Side-chain replacements in a minibinder against a DksA C4-type domain

A methionine on a helix of the target, a DksA C4-type domain-containing protein from Betaproteobacteria, lies beneath two of the three helices of a 66-residue minibinder. Nonpolar side chains surround it, with charged ones farther out. All structures and outcomes described here are computed predictions, not measurements.

Target sequence: MNKELDDQLCQRYPKIFDDCRRTMCNDGWFDLLDVLCERLQFWTDHNRAPQVVVSQVKEKWGELSFYGQGGNQEQDGMITMAEGMSARICEHCGKPGTTLVSGEIYLTRCQEHAPSRGSVAAEQ

Starting binder: QEEEDEVSEEEIRQARKFVEKLLERMLRKASSPEEREEIENFYKGEFEEGIEEFLIRQRRKRRRRR

This is the structural model for those sequences.
Amino acid sequence: MNKELDDQLCQRYPKIFDDCRRTMCNDGWFDLLDVLCERLQFWTDHNRAPQVVVSQVKEKWGELSFYGQGGNQEQDGMITMAEGMSARICEHCGKPGTTLVSGEIYLTRCQEHAPSRGSVAAEQ
Amino acid sequence: QEEEDEVSEEEIRQARKFVEKLLERMLRKASSPEEREEIENFYKGEFEEGIEEFLIRQRRKRRRRR
Repeated sequence: MNKELDDQLCQRYPKIFDDCRRTMCNDGWFDLLDVLCERLQFWTDHNRAPQVVVSQVKEKWGELSFYGQGGNQEQDGMITMAEGMSARICEHCGKPGTTLVSGEIYLTRCQEHAPSRGSVAAEQ
Repeated sequence: QEEEDEVSEEEIRQARKFVEKLLERMLRKASSPEEREEIENFYKGEFEEGIEEFLIRQRRKRRRRR
């Protein structure tokens, strides 16, 4: 993600991003990740839930992959929810989108940021 | 209910809270009434199955993928 946005996630959630590693996705999922991490940390701080520590955050097959360690069932449910919602959120801008597939290339984009048909075609 | 795919009431409550917070973020960024309506209709459409059914579907999908 953009360095400024990754720095904000690391600054806001230093226990989740304990090594301040960059996210390997685009800026459109910043709000998705910020809400996810806020909910994960709120549960740790206020509901006696374990501390989630992320090892990797990336795009995989057009969807968010959030590799968080140490969470309980409710925190794992939050991660699962965020990963599922990412398939409907444009990775580029954060507006409603859909997953587009051409061969082995997977992207989740809104209409404005969808590549031309000659580059990638939608698969549903 | 299926044991491997069971979703607790607390998981459902937290998923609803998650969606509400994200919707608020998206609506704050909307630049027009038409864009706000699009965002709201998108989120209503995603909840027609109910949030529990969405979670179950995503959990099954996650198990099939690495």

Each trial is compared with the template, the best design so far, which is initially the starting binder. Replacements are always in the binder.

The predicted binding outcome for L to R at position 22 is a large loss. L22, on the first helix, rests against target D31, L32 and M85, whereas the variant has no reliable bound arrangement. A charged group is probably poorly accommodated on this largely nonpolar patch.

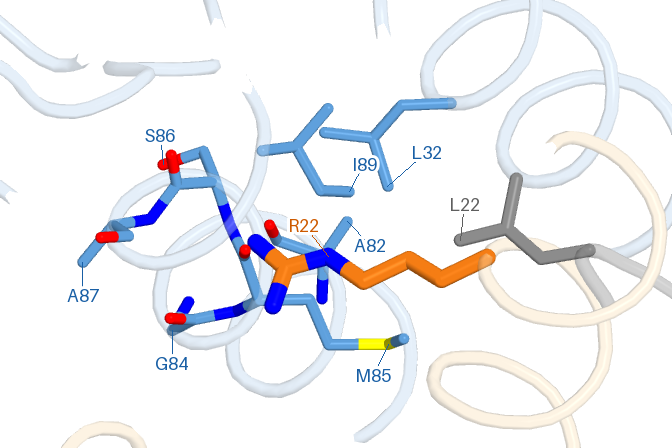
L to R at position 22, overlaid on the template's pose near target L32, M85 and I89, with the old side chain gray, the new one orange and target residues blue. These views use one predicted model apiece and draw its polar contacts as dashes; only those that persist from model to model count as bonds in the text.

Q to Y at position 14 is expected to leave the complex about as stable as before. Q14, on the first helix, hydrogen-bonds to target R39 and W43 and touches M78. The tyrosine gives up those bonds and lies against W43 and E74, so ring packing may compensate.

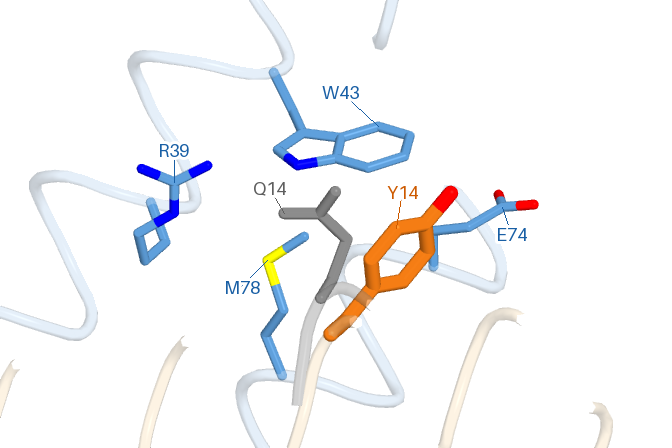
Q to Y at position 14, with target R39, W43, E74 and M78.

Our model suggests that E to D at position 6 has little effect on recognition of the target. Both acids sit in the binder's opening loop without lasting target contact.

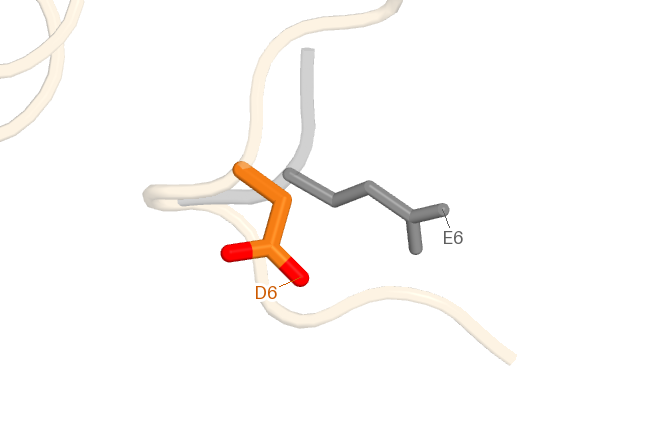
E to D at position 6, with no target residue near enough to draw.

With E to L at position 11 and F to W at position 18, the binder is predicted to be looser than the template. On the first helix, L11 trades a hydrogen bond to target Q73 for packing against G77 and M78. W18 keeps target V35, L36 and A82, leaves L32 and M85, reaches R39, M78 and M81, and hydrogen-bonds to the V35 backbone. Either the lost polar contact or the bulkier ring could be responsible.

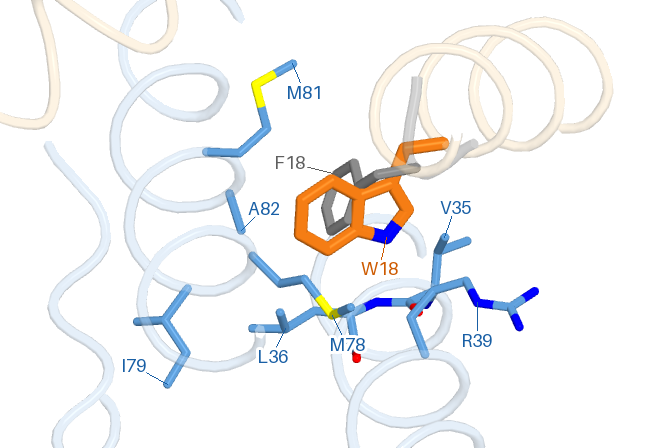
F to W at position 18, with target V35, L36, R39, M78, M81 and A82.

In silico, E to P at position 11 with R to N at position 25 should lower affinity sharply. P11 loses target Q73 and may distort the first helix. Farther along it, R25 forms salt bridges with target D31 and D34, while the short, neutral asparagine only touches D31. The binder shifts, and the two effects cannot be separated.

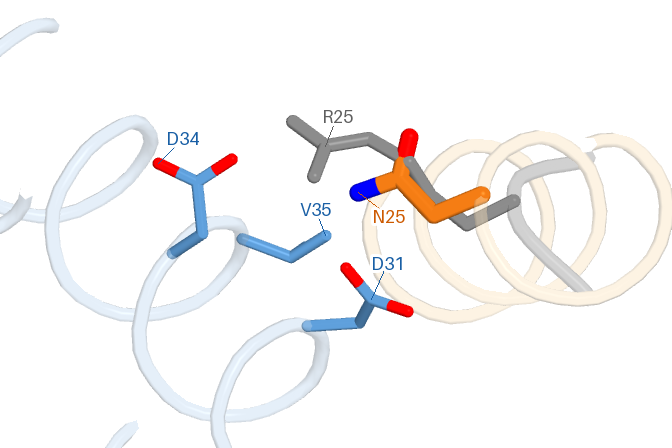
R to N at position 25, with target D31, D34 and V35.

For K to F at position 21, the computed binding outcome is a wash. Both side chains reach from the first helix to target V35 and R39. The ring removes a positive charge near R39, but binder K17 loses contact with that arginine, perhaps cancelling any benefit.

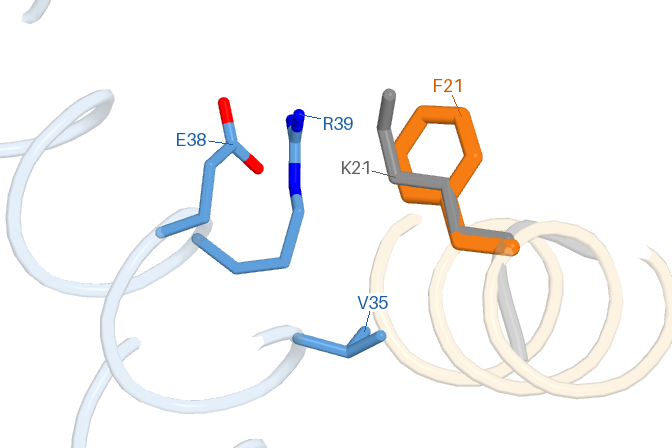
K to F at position 21, with target V35, E38 and R39.

R to H at position 62 with R to E at position 66 is expected to leave the complex essentially unchanged. On the third helix, a salt bridge to target E83 gives way to a glancing histidine contact, suggesting that the bridge is dispensable. Position 66, at the chain's end, has no stable contact in either form.

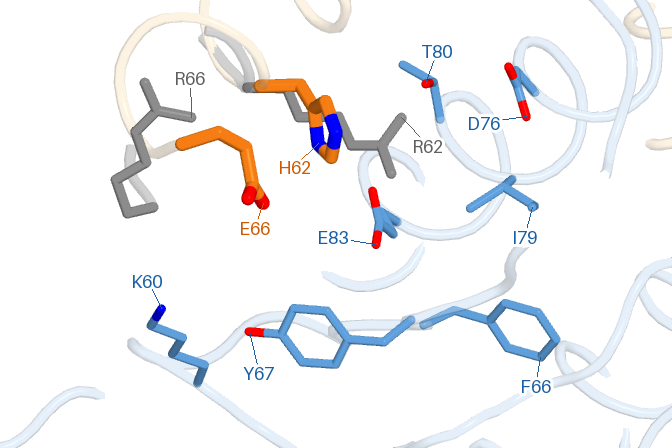
R to H at position 62 and R to E at position 66, with target residues including K60, T80 and E83.

Our model suggests that K to R at position 21 with R to Y at position 62 hardly alters recognition. R21 gains a salt bridge to target E38 but remains near the like-charged R39. Y62 exchanges the bridge to target E83 for packing against T80. These changes may offset each other, or each may matter little.

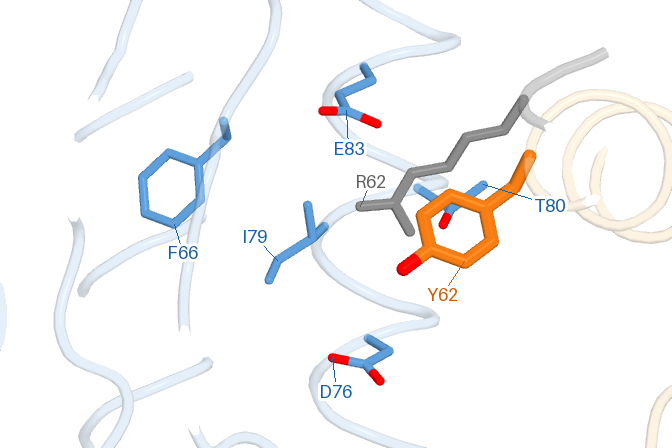
R to Y at position 62, with target D76, I79, T80 and E83.

G to E at position 45 yields a binder predicted to be tighter than the template. Neither residue makes lasting contact with the target, and binder L22 loses its contact with target M85, so the contacts do not explain the gain. Glutamate favors helices more than glycine does and may steady the second helix. This variant becomes the template.

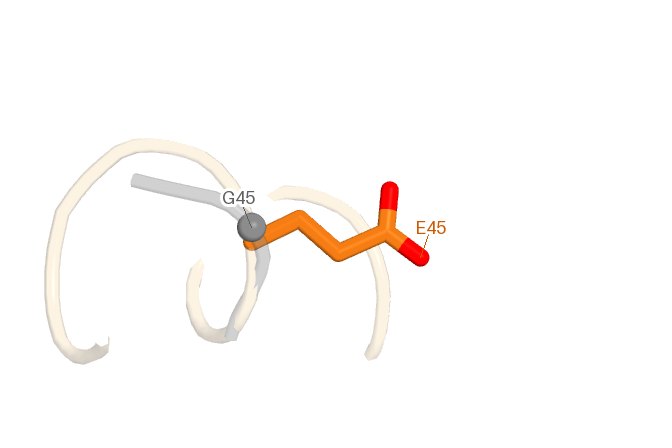
G to E at position 45, with no target residue near enough to draw.

In silico, L to K at position 22 with F to M at position 42 should reduce affinity greatly. In the template, L22 meets target D31 and L32, and F42, on the second helix, lies against target R88 and P96. No dependable pose emerges for the variant, and either the added charge or the missing ring could be the cause.

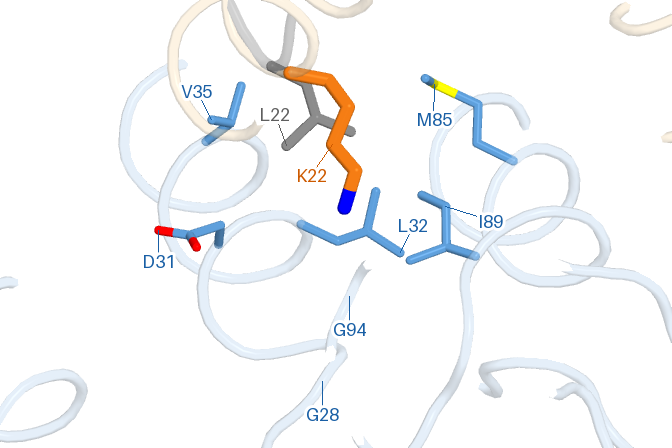
L to K at position 22, overlaid on the template's pose near target D31, L32, V35 and M85.

The modelled binding outcome for E to I at position 11 is a loss. The isoleucine still touches target Q73 and adds E74, but the binder shifts, separating its F18 from target M85 and loosening its R25 from target D34. A branched, nonpolar residue may suit this polar edge less well than glutamate.

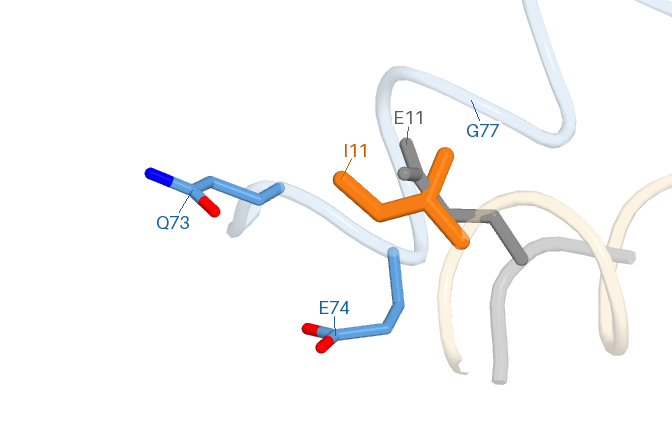
E to I at position 11, with target Q73, E74 and G77.

L to A at position 55 is expected to weaken the complex. From the third helix, L55 covers target M81, the central methionine, which alanine cannot reach. The pose moves, and binder F18 and V19 settle onto M81 as F18 leaves target M85. Leucine's bulk appears to help hold the helices in position.

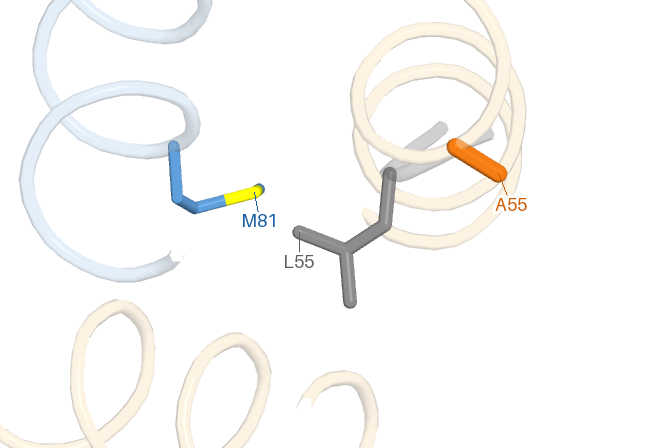
L to A at position 55, with target M81.

Our model suggests that L to K at position 22, made alone, severely hinders recognition. Leucine's packing against target D31 and L32 gives way to no credible pose, even with binder F42 intact. As with arginine, the likely problem is a charge on nonpolar surface, despite the acidic D31 nearby.

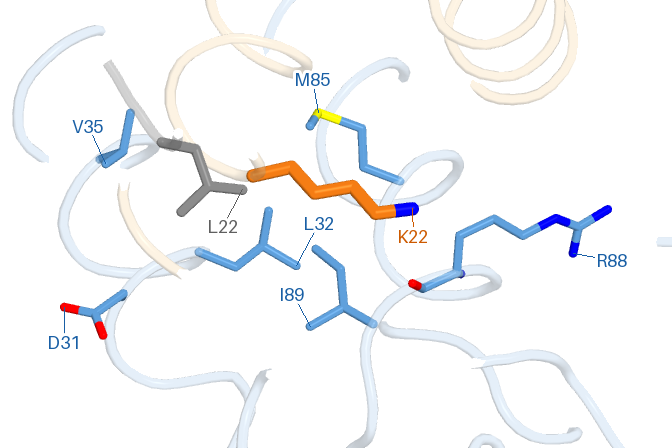
L to K at position 22, overlaid on the template's pose near target D31, L32, M85 and I89.

Q to A at position 14 with F to M at position 47 gives a predicted tighter binder. A14 forfeits the hydrogen bonds to target R39 and W43 but nestles against W43, E74 and M78. On the second helix, F47 rests on target M85 and R88, whereas M47 only grazes M81. Binder F18 gains target R39 and M78 while leaving L32. Less bulk may permit a closer fit, though neither replacement can be credited alone. Both enter the template.

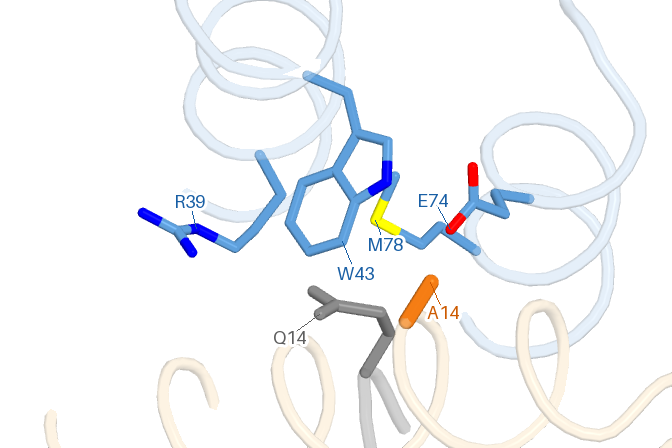
Q to A at position 14, with target R39, W43, E74 and M78.

In silico, E to R at position 6 with E to S at position 10 should leave affinity about the same. R6 loses a faint contact with target Q73. S10, on the first helix, keeps contact with target E74 and adds a hydrogen bond to it, without evident net benefit.

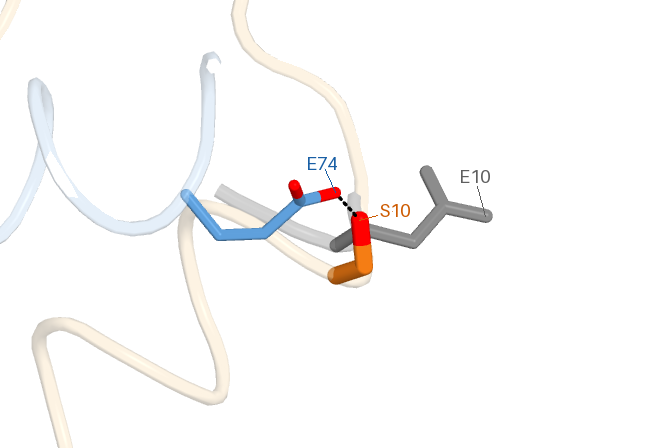
E to S at position 10, with target E74.

For V to L at position 7 with F to L at position 18, the predicted binding outcome is a loss. Position 7, in the opening loop, stays clear of the target. L18 retains target L36, R39 and M78 but loses V35, M81 and A82. It may underfill the pocket, although the loop replacement could also contribute.

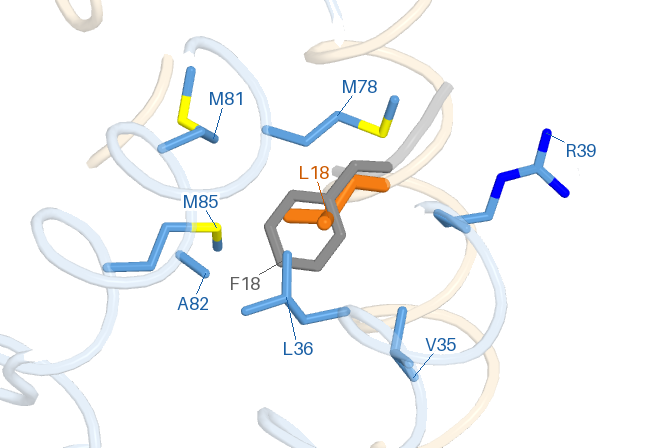
F to L at position 18, with target V35, L36, R39, M78, M81 and A82.

A to R at position 15 with M to R at position 26 is expected to weaken the complex drastically. These first-helix residues lie against target M81 and P96 respectively, and the variant finds no convincing pose. Both replacements bring a long, charged side chain to a nonpolar contact, and either might be enough.

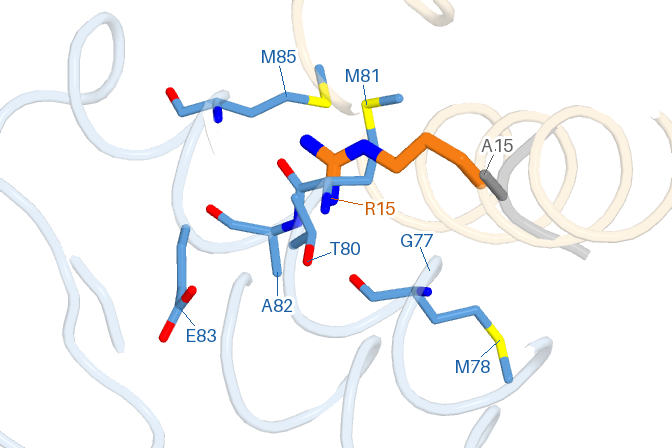
A to R at position 15, overlaid on the template's pose near target G77, M78, M81 and A82.

Our model suggests that V to L at position 7, by itself, hinders recognition. Neither residue holds a target contact, so the cause is unclear, although binder E11 loses target G77 and binder Q58 loses target E63 and T80. The earlier paired loss therefore cannot be assigned to leucine at position 18.

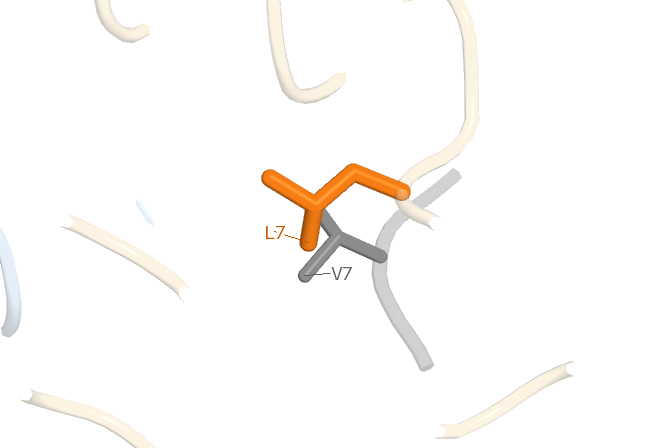
V to L at position 7, with no target residue near enough to draw.

The best design overall carries G to E at position 45, Q to A at position 14 and F to M at position 47. It is predicted to bind far better than the starting binder, and its interface is modelled with confidence.

Final binder: QEEEDEVSEEEIRAARKFVEKLLERMLRKASSPEEREEIENFYKEEMEEGIEEFLIRQRRKRRRRR

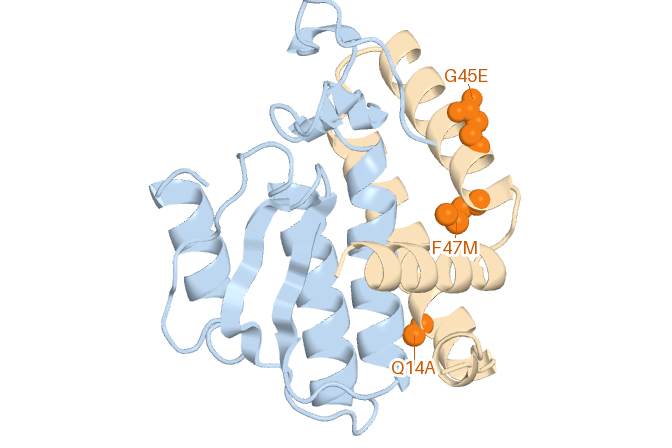
The final complex, with the target pale blue, the binder pale orange and side chains that differ from the start as orange spheres.

The predictions favor nonpolar coverage of target L32, V35, M78, M81 and M85. The clearest preferences in the binder are for leucine over a positive charge at position 22 and leucine over alanine at position 55. F18 in its pocket, the small A15 against target M81, and M26 and F42 against target P96 are reasonable to keep, although each was changed only alongside another residue.

At the edges, the predictions favor glutamate at binder position 11, beside target Q73, and are consistent with keeping binder R25 paired with target D31 and D34. Binder positions 6, 10, 21 and 62 appear tolerant. Alanine at position 14 together with methionine at 47 is favored, as are glutamate at 45 and valine at 7, both away from direct contact. The main things to avoid are charge on the nonpolar center and loss of the bulk that covers target M81.